Biochemist: The target is a bacterial acyl carrier protein, with this sequence: MKRNAERLRCLAAEREGESICDFARDFDTRQVDTWIVRAVYEQLQYHLADVSPAFPVRASDRLKEDLLLDDDDLDMDIAQEVEQRAGRSLDDTSTNPYFGKVKTVRDLVMFFQSQPK

The binder is a nanobody that starts as: QWQLVESGGGLVQAGGSLRLSCTASGRDISKYTIGWYRQTAGNEREWVAYIGSDGIPSYADSVKGRFTISRDNAKNTVYLQMNSLKPEDTAVYYCAASRLRLTGGFLYREVLSWGQGTPVTVSS

Backbone model:
């Protein structure tokens, strides 16, 4: 973890000045719900905060390989935001085009966007 | 198996206050979003508020400014402070815990579902 933390701190330094606005530009906000984009960004920053405050997340980041998050670190509060603010059901995920395919931050956003209203 | 137990309901006059508690036993709820919901007879359960593991609350429009949700992870408890109560707040109140887990490219929703609730009656 300490060696991995150093790599993450270096990555954050390379991305200094990037914000949620830069992250959001990777998505077509006419087709992707901005509540989902914001919730994913903020939740990932929360999980990375002990390494770098306000870590500048990018949509292309691989959750495990780039952000070094294991499966237990990806326990996220996002369900209520998706259901209550974005109005999407998480009751059945088996027909989602991203079922079994969530590897990047982009995949995570698009997974939630693909859940039915 | 672990449980959520609601308490603190009762009879109160309009304009009064109550504090509801949602206490978990058997499991640490620190990684869970805890939500409060309410239901009247013959109607669907209505979302009231939630608080994430990060401590950030959200409220339904009907209760904003009157209700405050908070969590005390050391006591494994979430509170709903209900002020300026109205007769339309009369319902059975329930809490629920949920989180989203990612395992091997699959997202799984883990929900601890409803107990019996705690009834709240607001008289005019």
């Amino acid at each position: 973890m300490k060696r991995n933390a150093e790599r993450l701190r270096c990555l954050a330094a390379e991305r200094e000045g990037e914000s949620i606005c830069d992250f959001a530009r990777d998505f077509d906000t006419r087709q992707v719900d901005t509540w989902i984009v914001r919730a994913v960004y903020e939740q990932l920053q929360y999980h990375l905060a002990d390494v770098s405050p306000a870590f500048p997340v990018r949509a292309s980041d691989r959750l495990k390989e780039d952000l070094l998050l294991d499966d237990d670190d990806l326990d996220m509060d996002i369900a209520q935001e998706v259901e209550q603010r974005a109005g999407r059901s998480l009751d059945d995920t088996s027909t989602n085009p991203y079922f079994g395919k969530v590897k990047t931050v982009r995949d995570l956003v698009m997974f939630f966007q693909s859940q039915p209203k | 198996q672990w449980q959520l137990v609601e308490s603190g309901g009762g009879l109160v006059q309009a304009g009064g206050s109550l504090r509801l508690s949602c206490t978990a036993s058997g499991r640490d709820i620190s990684k869970y979003t805890i939500g409060w919901y309410r239901q009247t007879a013959g109607n669907e359960r209505e979302w009231v508020a939630y608080i994430g593991s990060d401590g950030i609350p959200s409220y339904a429009d009907s209760v904003k400014g009157r209700f405050t949700i908070s969590r005390d992870n050391a006591k494994n408890t979430v509170y709903l402070q209900m002020n300026s109560l109205k007769p339309e707040d009369t319902a059975v109140y329930y809490c629920a815990a949920s989180r989203l887990r990612l395992t091997g490219g699959f997202l799984y929703r883990e929900v601890l579902s409803w107990g019996q609730g705690t009834p709240v009656t607001v008289s005019s």

How does it sit on the target?

Structural biologist: It has no convincing placement. All structures and outcomes here are computed predictions, untested by experiment. Residues are numbered sequentially along each chain, without an antibody scheme.

Biochemist: The first round swaps in G52Y and I56N in the binder's CDR2 loop, and F106Y in CDR3. What happens?

Structural biologist: The modelled interaction gets stronger, and this becomes the working design. A defined pose appears, with Y52 lying against target Q80, E83 and Q84 and hydrogen bonding to E83. N56 bonds to target Q84, while Y106 rests on target F99 and G100. Tyrosine offers a ring and hydroxyl that glycine lacks, but the swaps share the credit.

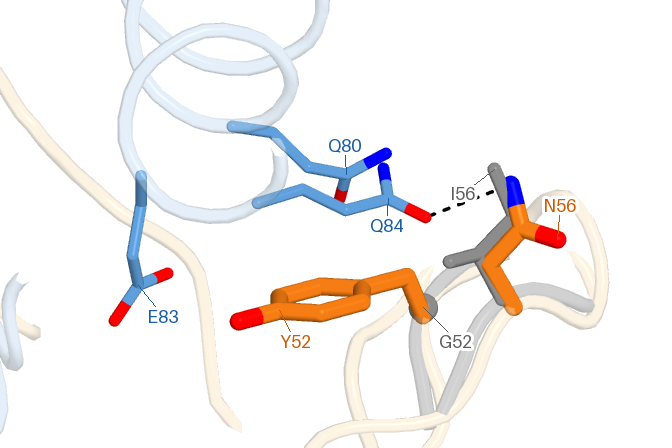
G52Y and I56N near target Q80, E83 and Q84, with the old binder overlaid on the new pose: old side chains gray, new orange, target blue. The close-ups each come from a single predicted structure, whose polar contacts are dashed; the description keeps to bonds found in a majority of the models.

Biochemist: What about S53R in CDR2 with L107W in CDR3?

Structural biologist: That ranks far lower, with no reliable pose. S53 hydrogen bonds to target Q80, and L107 nestles against target L90, F111 and F112. Both replacements are bulkier, and tryptophan may overfill that hydrophobic patch.

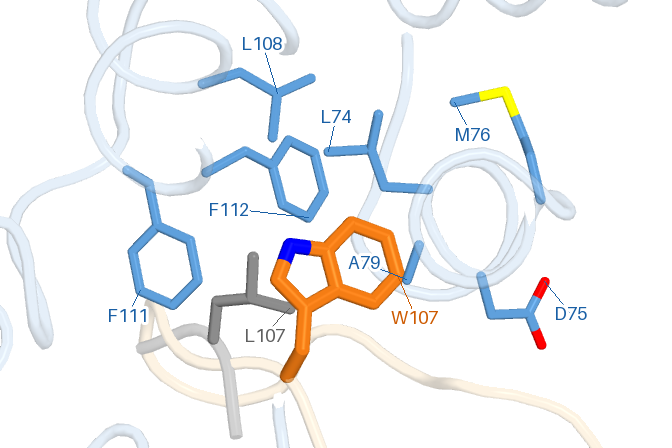
L107W near target A79, L108, F111 and F112.

Biochemist: And N56G in CDR2 with L102F in CDR3?

Structural biologist: The pair comes out ahead in the prediction and is kept. F102 retains leucine's contacts with target L74 and V102 and its backbone hydrogen bond to D75, and now also packs against D75. Binder L107 gains target A79. The extra packing may outweigh the hydrogen bonds lost from binder N56 to target Q84 and binder T33 to target Q80.

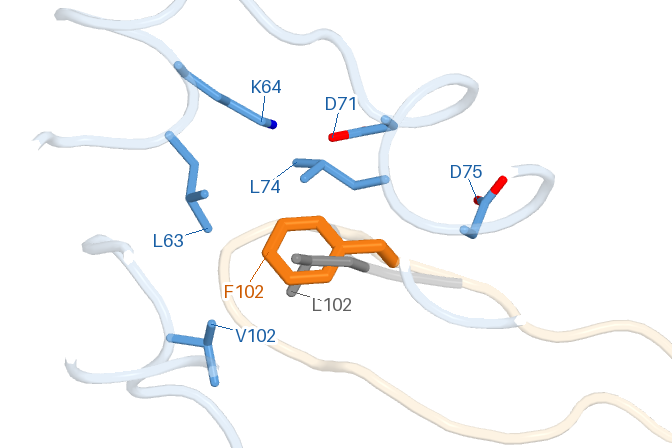
L102F near target K64, L74, D75 and V102.

Biochemist: How do G105L and R109N, both in CDR3, fare?

Structural biologist: The predicted effect is strongly negative, and the placement becomes uncertain. G105 hydrogen bonds backbone to backbone with target G100, K101 and V102, a close approach that leucine could obstruct. R109 forms a salt bridge with target E83, which neutral asparagine cannot replace.

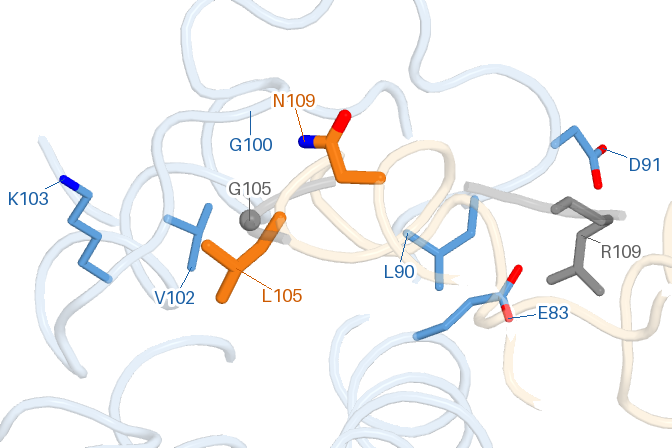
G105L and R109N near target E83, G100 and V102.

Biochemist: What do T103H and R109K do in that loop?

Structural biologist: They rank much lower, without a settled pose. T103 only grazes target D71. Lysine keeps the charge that attracts target E83, so either arginine's reach and shape matter, or histidine fits poorly.

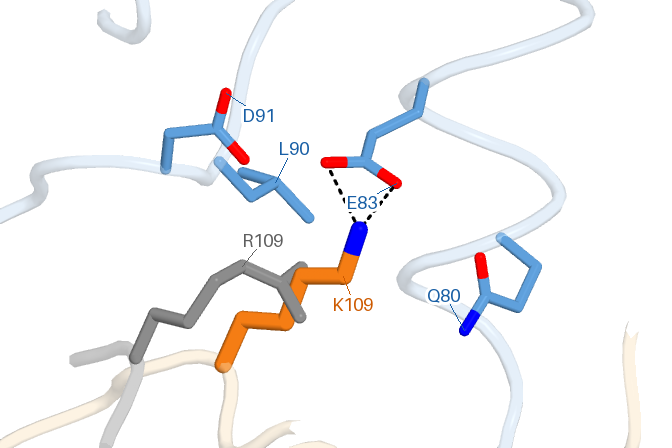
R109K near target Q80, E83, L90 and D91.

Biochemist: And P57H in CDR2 with R109Y?

Structural biologist: The modelled interaction gets much weaker, leaving no clear placement. P57 just brushes target Q84, so losing arginine's salt bridge seems the likelier cause, though proline may also shape its loop.

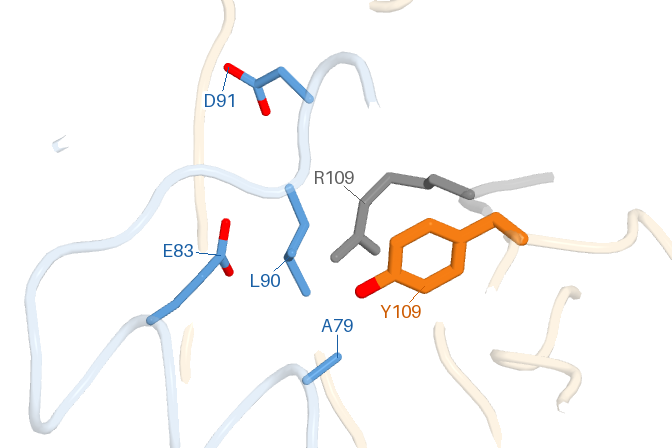
R109Y near target A79, E83, L90 and D91.

Biochemist: Suppose P57H comes with L100N in CDR3?

Structural biologist: That falls far behind in the prediction, and the pose is unresolved. L100 lies against target A79, Q80 and L90, a largely nonpolar surface that probably suits asparagine poorly. P57H could also contribute.

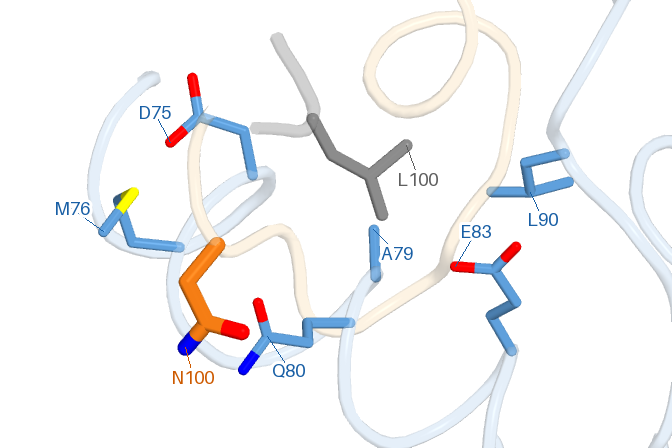
L100N overlaid on the earlier pose, near target A79, Q80 and L90.

Biochemist: What about Y106Q and R109W in CDR3?

Structural biologist: The design ranks far lower and finds no dependable position. Glutamine removes the ring resting on target F99 and G100, while tryptophan removes the charge paired with target E83. Either loss could matter.

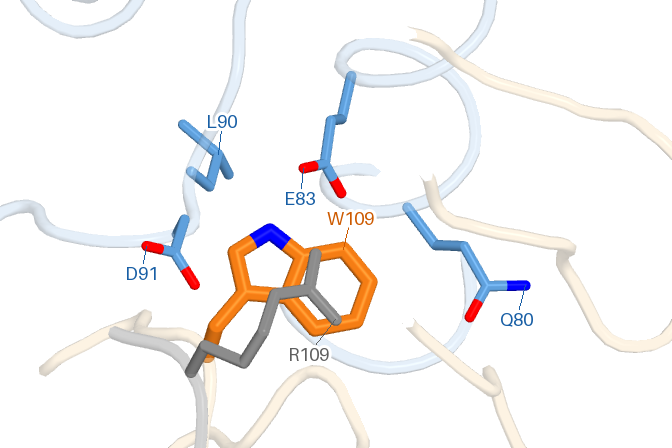
R109W overlaid on the earlier pose, near target E83, L90 and D91.

Biochemist: And Y50F in CDR2 with R109L?

Structural biologist: Their predicted effect is sharply negative, with no trustworthy pose. Y50 leans on target E83 and hydrogen bonds to D91. Phenylalanine lacks its hydroxyl and leucine cannot form a salt bridge, so both acidic target residues presumably lose polar partners.

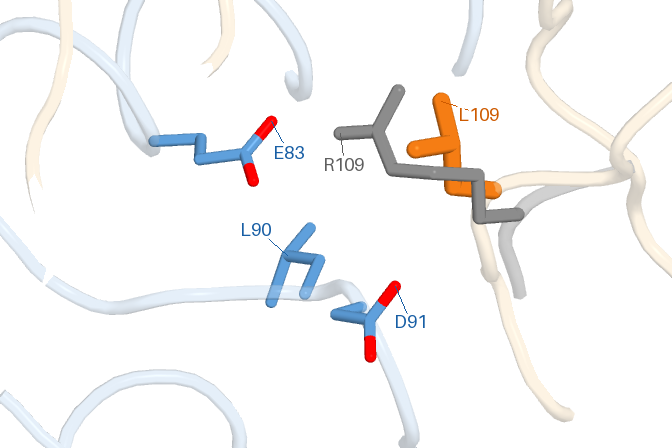
R109L overlaid on the earlier pose, near target E83, L90 and D91.

Biochemist: How does Y52G in CDR2 do with L107I in CDR3?

Structural biologist: It comes out far behind in the prediction, lacking a defined placement. Glycine gives up tyrosine's packing and hydrogen bond on the target helix around E83. Isoleucine branches nearer the backbone than leucine and may fit less well against target A79, L90 and F111.

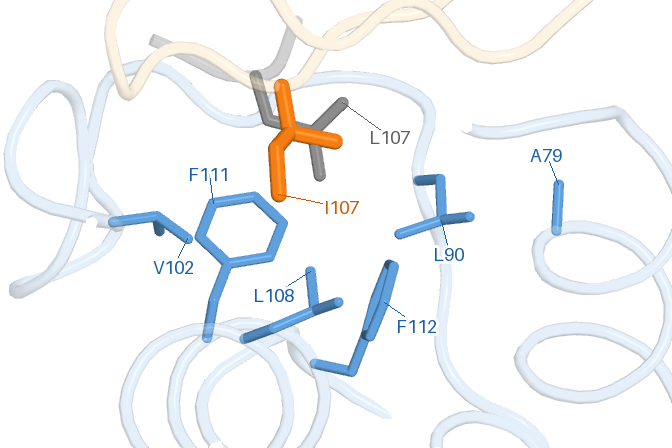
L107I near target A79, L90 and F111.

Biochemist: What happens with Y52N, D54N and G56N, all in CDR2?

Structural biologist: The modelled interaction weakens greatly, and no firm pose emerges. D54N removes a negative charge near target E81, which ought to help, and N56 appears in an earlier working design. Suspicion therefore falls on losing the Y52 ring.

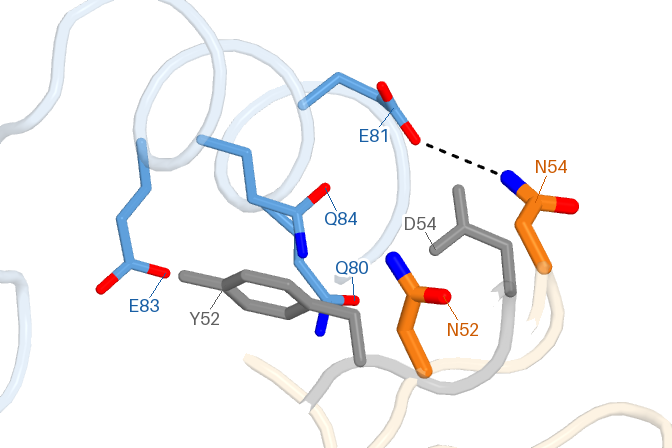
Y52N and D54N near target Q80, E81, E83 and Q84.

Biochemist: And D54Q in CDR2, with L100S and Y106L in CDR3?

Structural biologist: These rank much lower, leaving the position in doubt. Small, polar serine probably cannot cover target A79 and L90 as leucine does, and Y106L removes the ring beside target F99. Any relief of repulsion from target E81 fails to compensate.

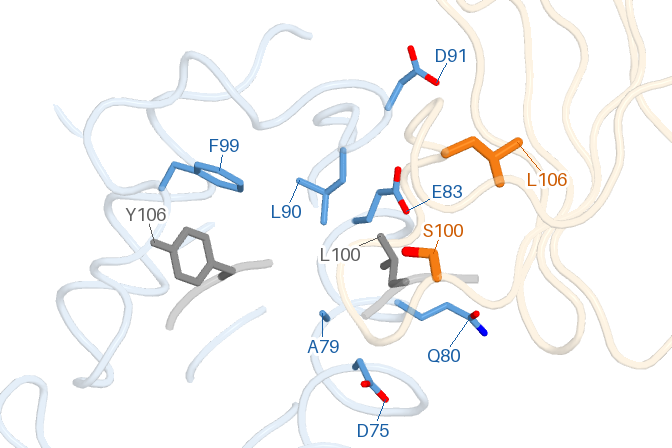
L100S and Y106L overlaid on the earlier pose, near target A79, L90 and F99.

Biochemist: What about S53N in CDR2 with G104D in CDR3?

Structural biologist: The predicted effect is positive, and both join the working design. S53 by now only skims target Q80, whereas the longer asparagine hydrogen bonds to it. D104 keeps a glancing contact with target G100 and adds one with K64. Charge attraction might help there, though no salt bridge appears.

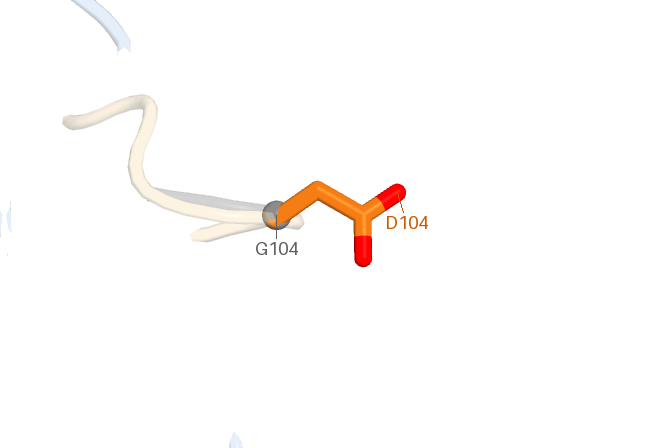
G104D, with no target residue close enough to draw.

Biochemist: How do Y52T in CDR2 and L100I in CDR3 fare?

Structural biologist: They rank lower and are dropped, although a pose survives. T52 still touches target Q80 but loses tyrosine's contacts with E83 and Q84. I100 trades target A79 for D75. Binder L107 loses target L90, while binder R109 gains packing on target D91. Thinner coverage of the helix plausibly explains the decline.

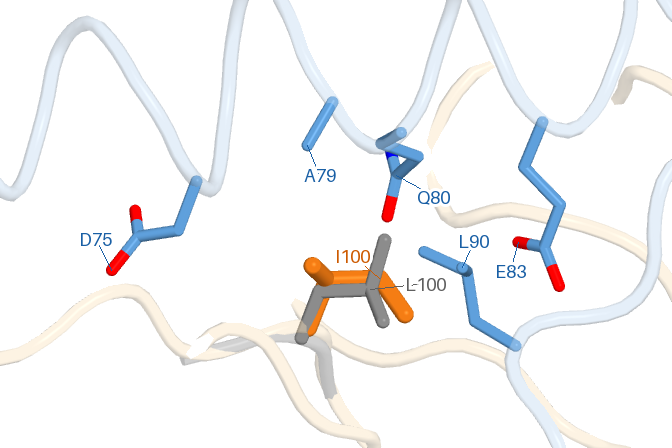
L100I near target D75, A79, Q80 and L90.

Biochemist: And D28T in CDR1, P57A in CDR2 and V111Y in CDR3?

Structural biologist: The modelled interaction strengthens, so all are carried forward. Binder V111 has no lasting contact, but tyrosine reaches the backbone of target D91 with a hydrogen bond. Binder Y50 gains bonds to that backbone and target S89, while binder Y37 loses its hold on D91. Position 28 stays out of steady contact and 57 still only brushes target Q84, making Y111 the likeliest contributor.

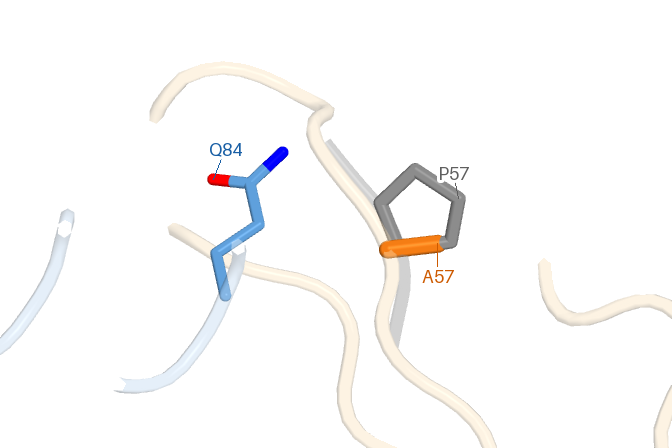
P57A near target Q84.

Biochemist: What do Y32D in CDR1 and S58A in CDR2 do?

Structural biologist: They come out ahead in the prediction and are kept. S58 merely grazes target E83 and Q84, whereas alanine's methyl group settles against Q84. Neither residue at 32 makes a consistent contact. Meanwhile, binder Y50 loses its bond to the target D91 backbone and binder Y52 its packing on target E83, so the contacts explain the gain only partly.

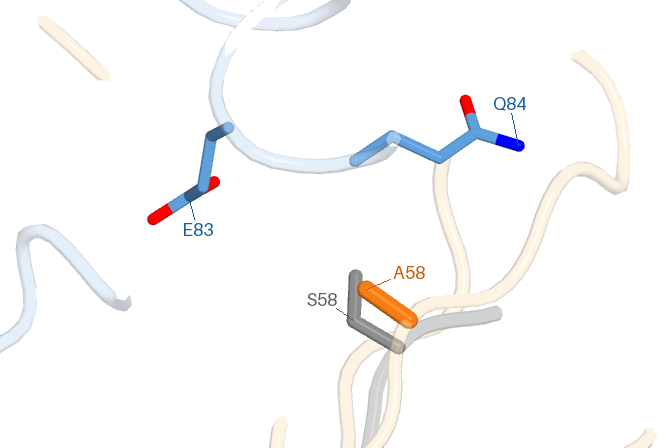
S58A near target E83 and Q84.

Biochemist: Which design is best overall?

Structural biologist: This working design, which ranks far higher than the start and has a confidently predicted interface. It carries D28T, Y32D, G52Y, S53N, I56G, P57A, S58A, L102F, G104D, F106Y and V111Y, and reads: QWQLVESGGGLVQAGGSLRLSCTASGRTISKDTIGWYRQTAGNEREWVAYIYNDGGAAYADSVKGRFTISRDNAKNTVYLQMNSLKPEDTAVYYCAASRLRFTDGYLYREYLSWGQGTPVTVSS

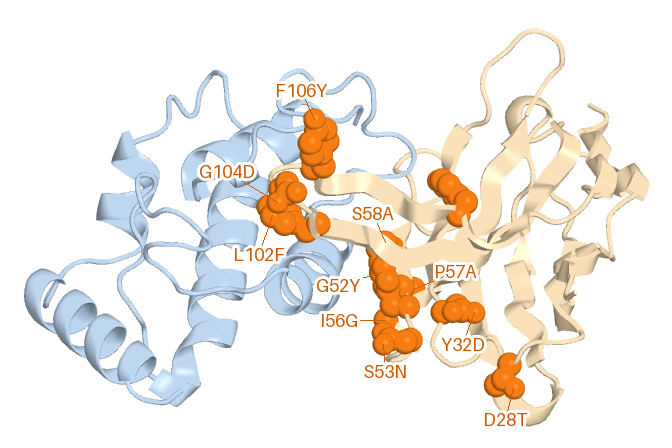
The final complex, with the target pale blue, the binder pale orange and side chains that differ from the start as orange spheres.

Biochemist: So what does this target want from a binder?

Structural biologist: The predictions favor a CDR3 that combines hydrophobic packing with backbone hydrogen bonds. Leucines at 100 and 107 cover target A79 and L90, and L107's backbone bonds to target T93. Aromatic F102 meets target L74 and V102, Y106 meets target F99, and G105 hugs the target backbone. Among the polar contacts, R109 pairs with target E83 and Y111 bonds to the backbone of target D91.

In CDR2, they favor tyrosine at 52, asparagine at 53 and a small alanine at 58 along the target helix from Q80 to Q84, with Y50 and framework W47 against target S89.

They disfavor replacing R109, even with lysine, shrinking Y52, making 100 polar, removing the ring at 106, or adding bulk at 105 or 107. Since every round combines swaps, each preference remains an inference.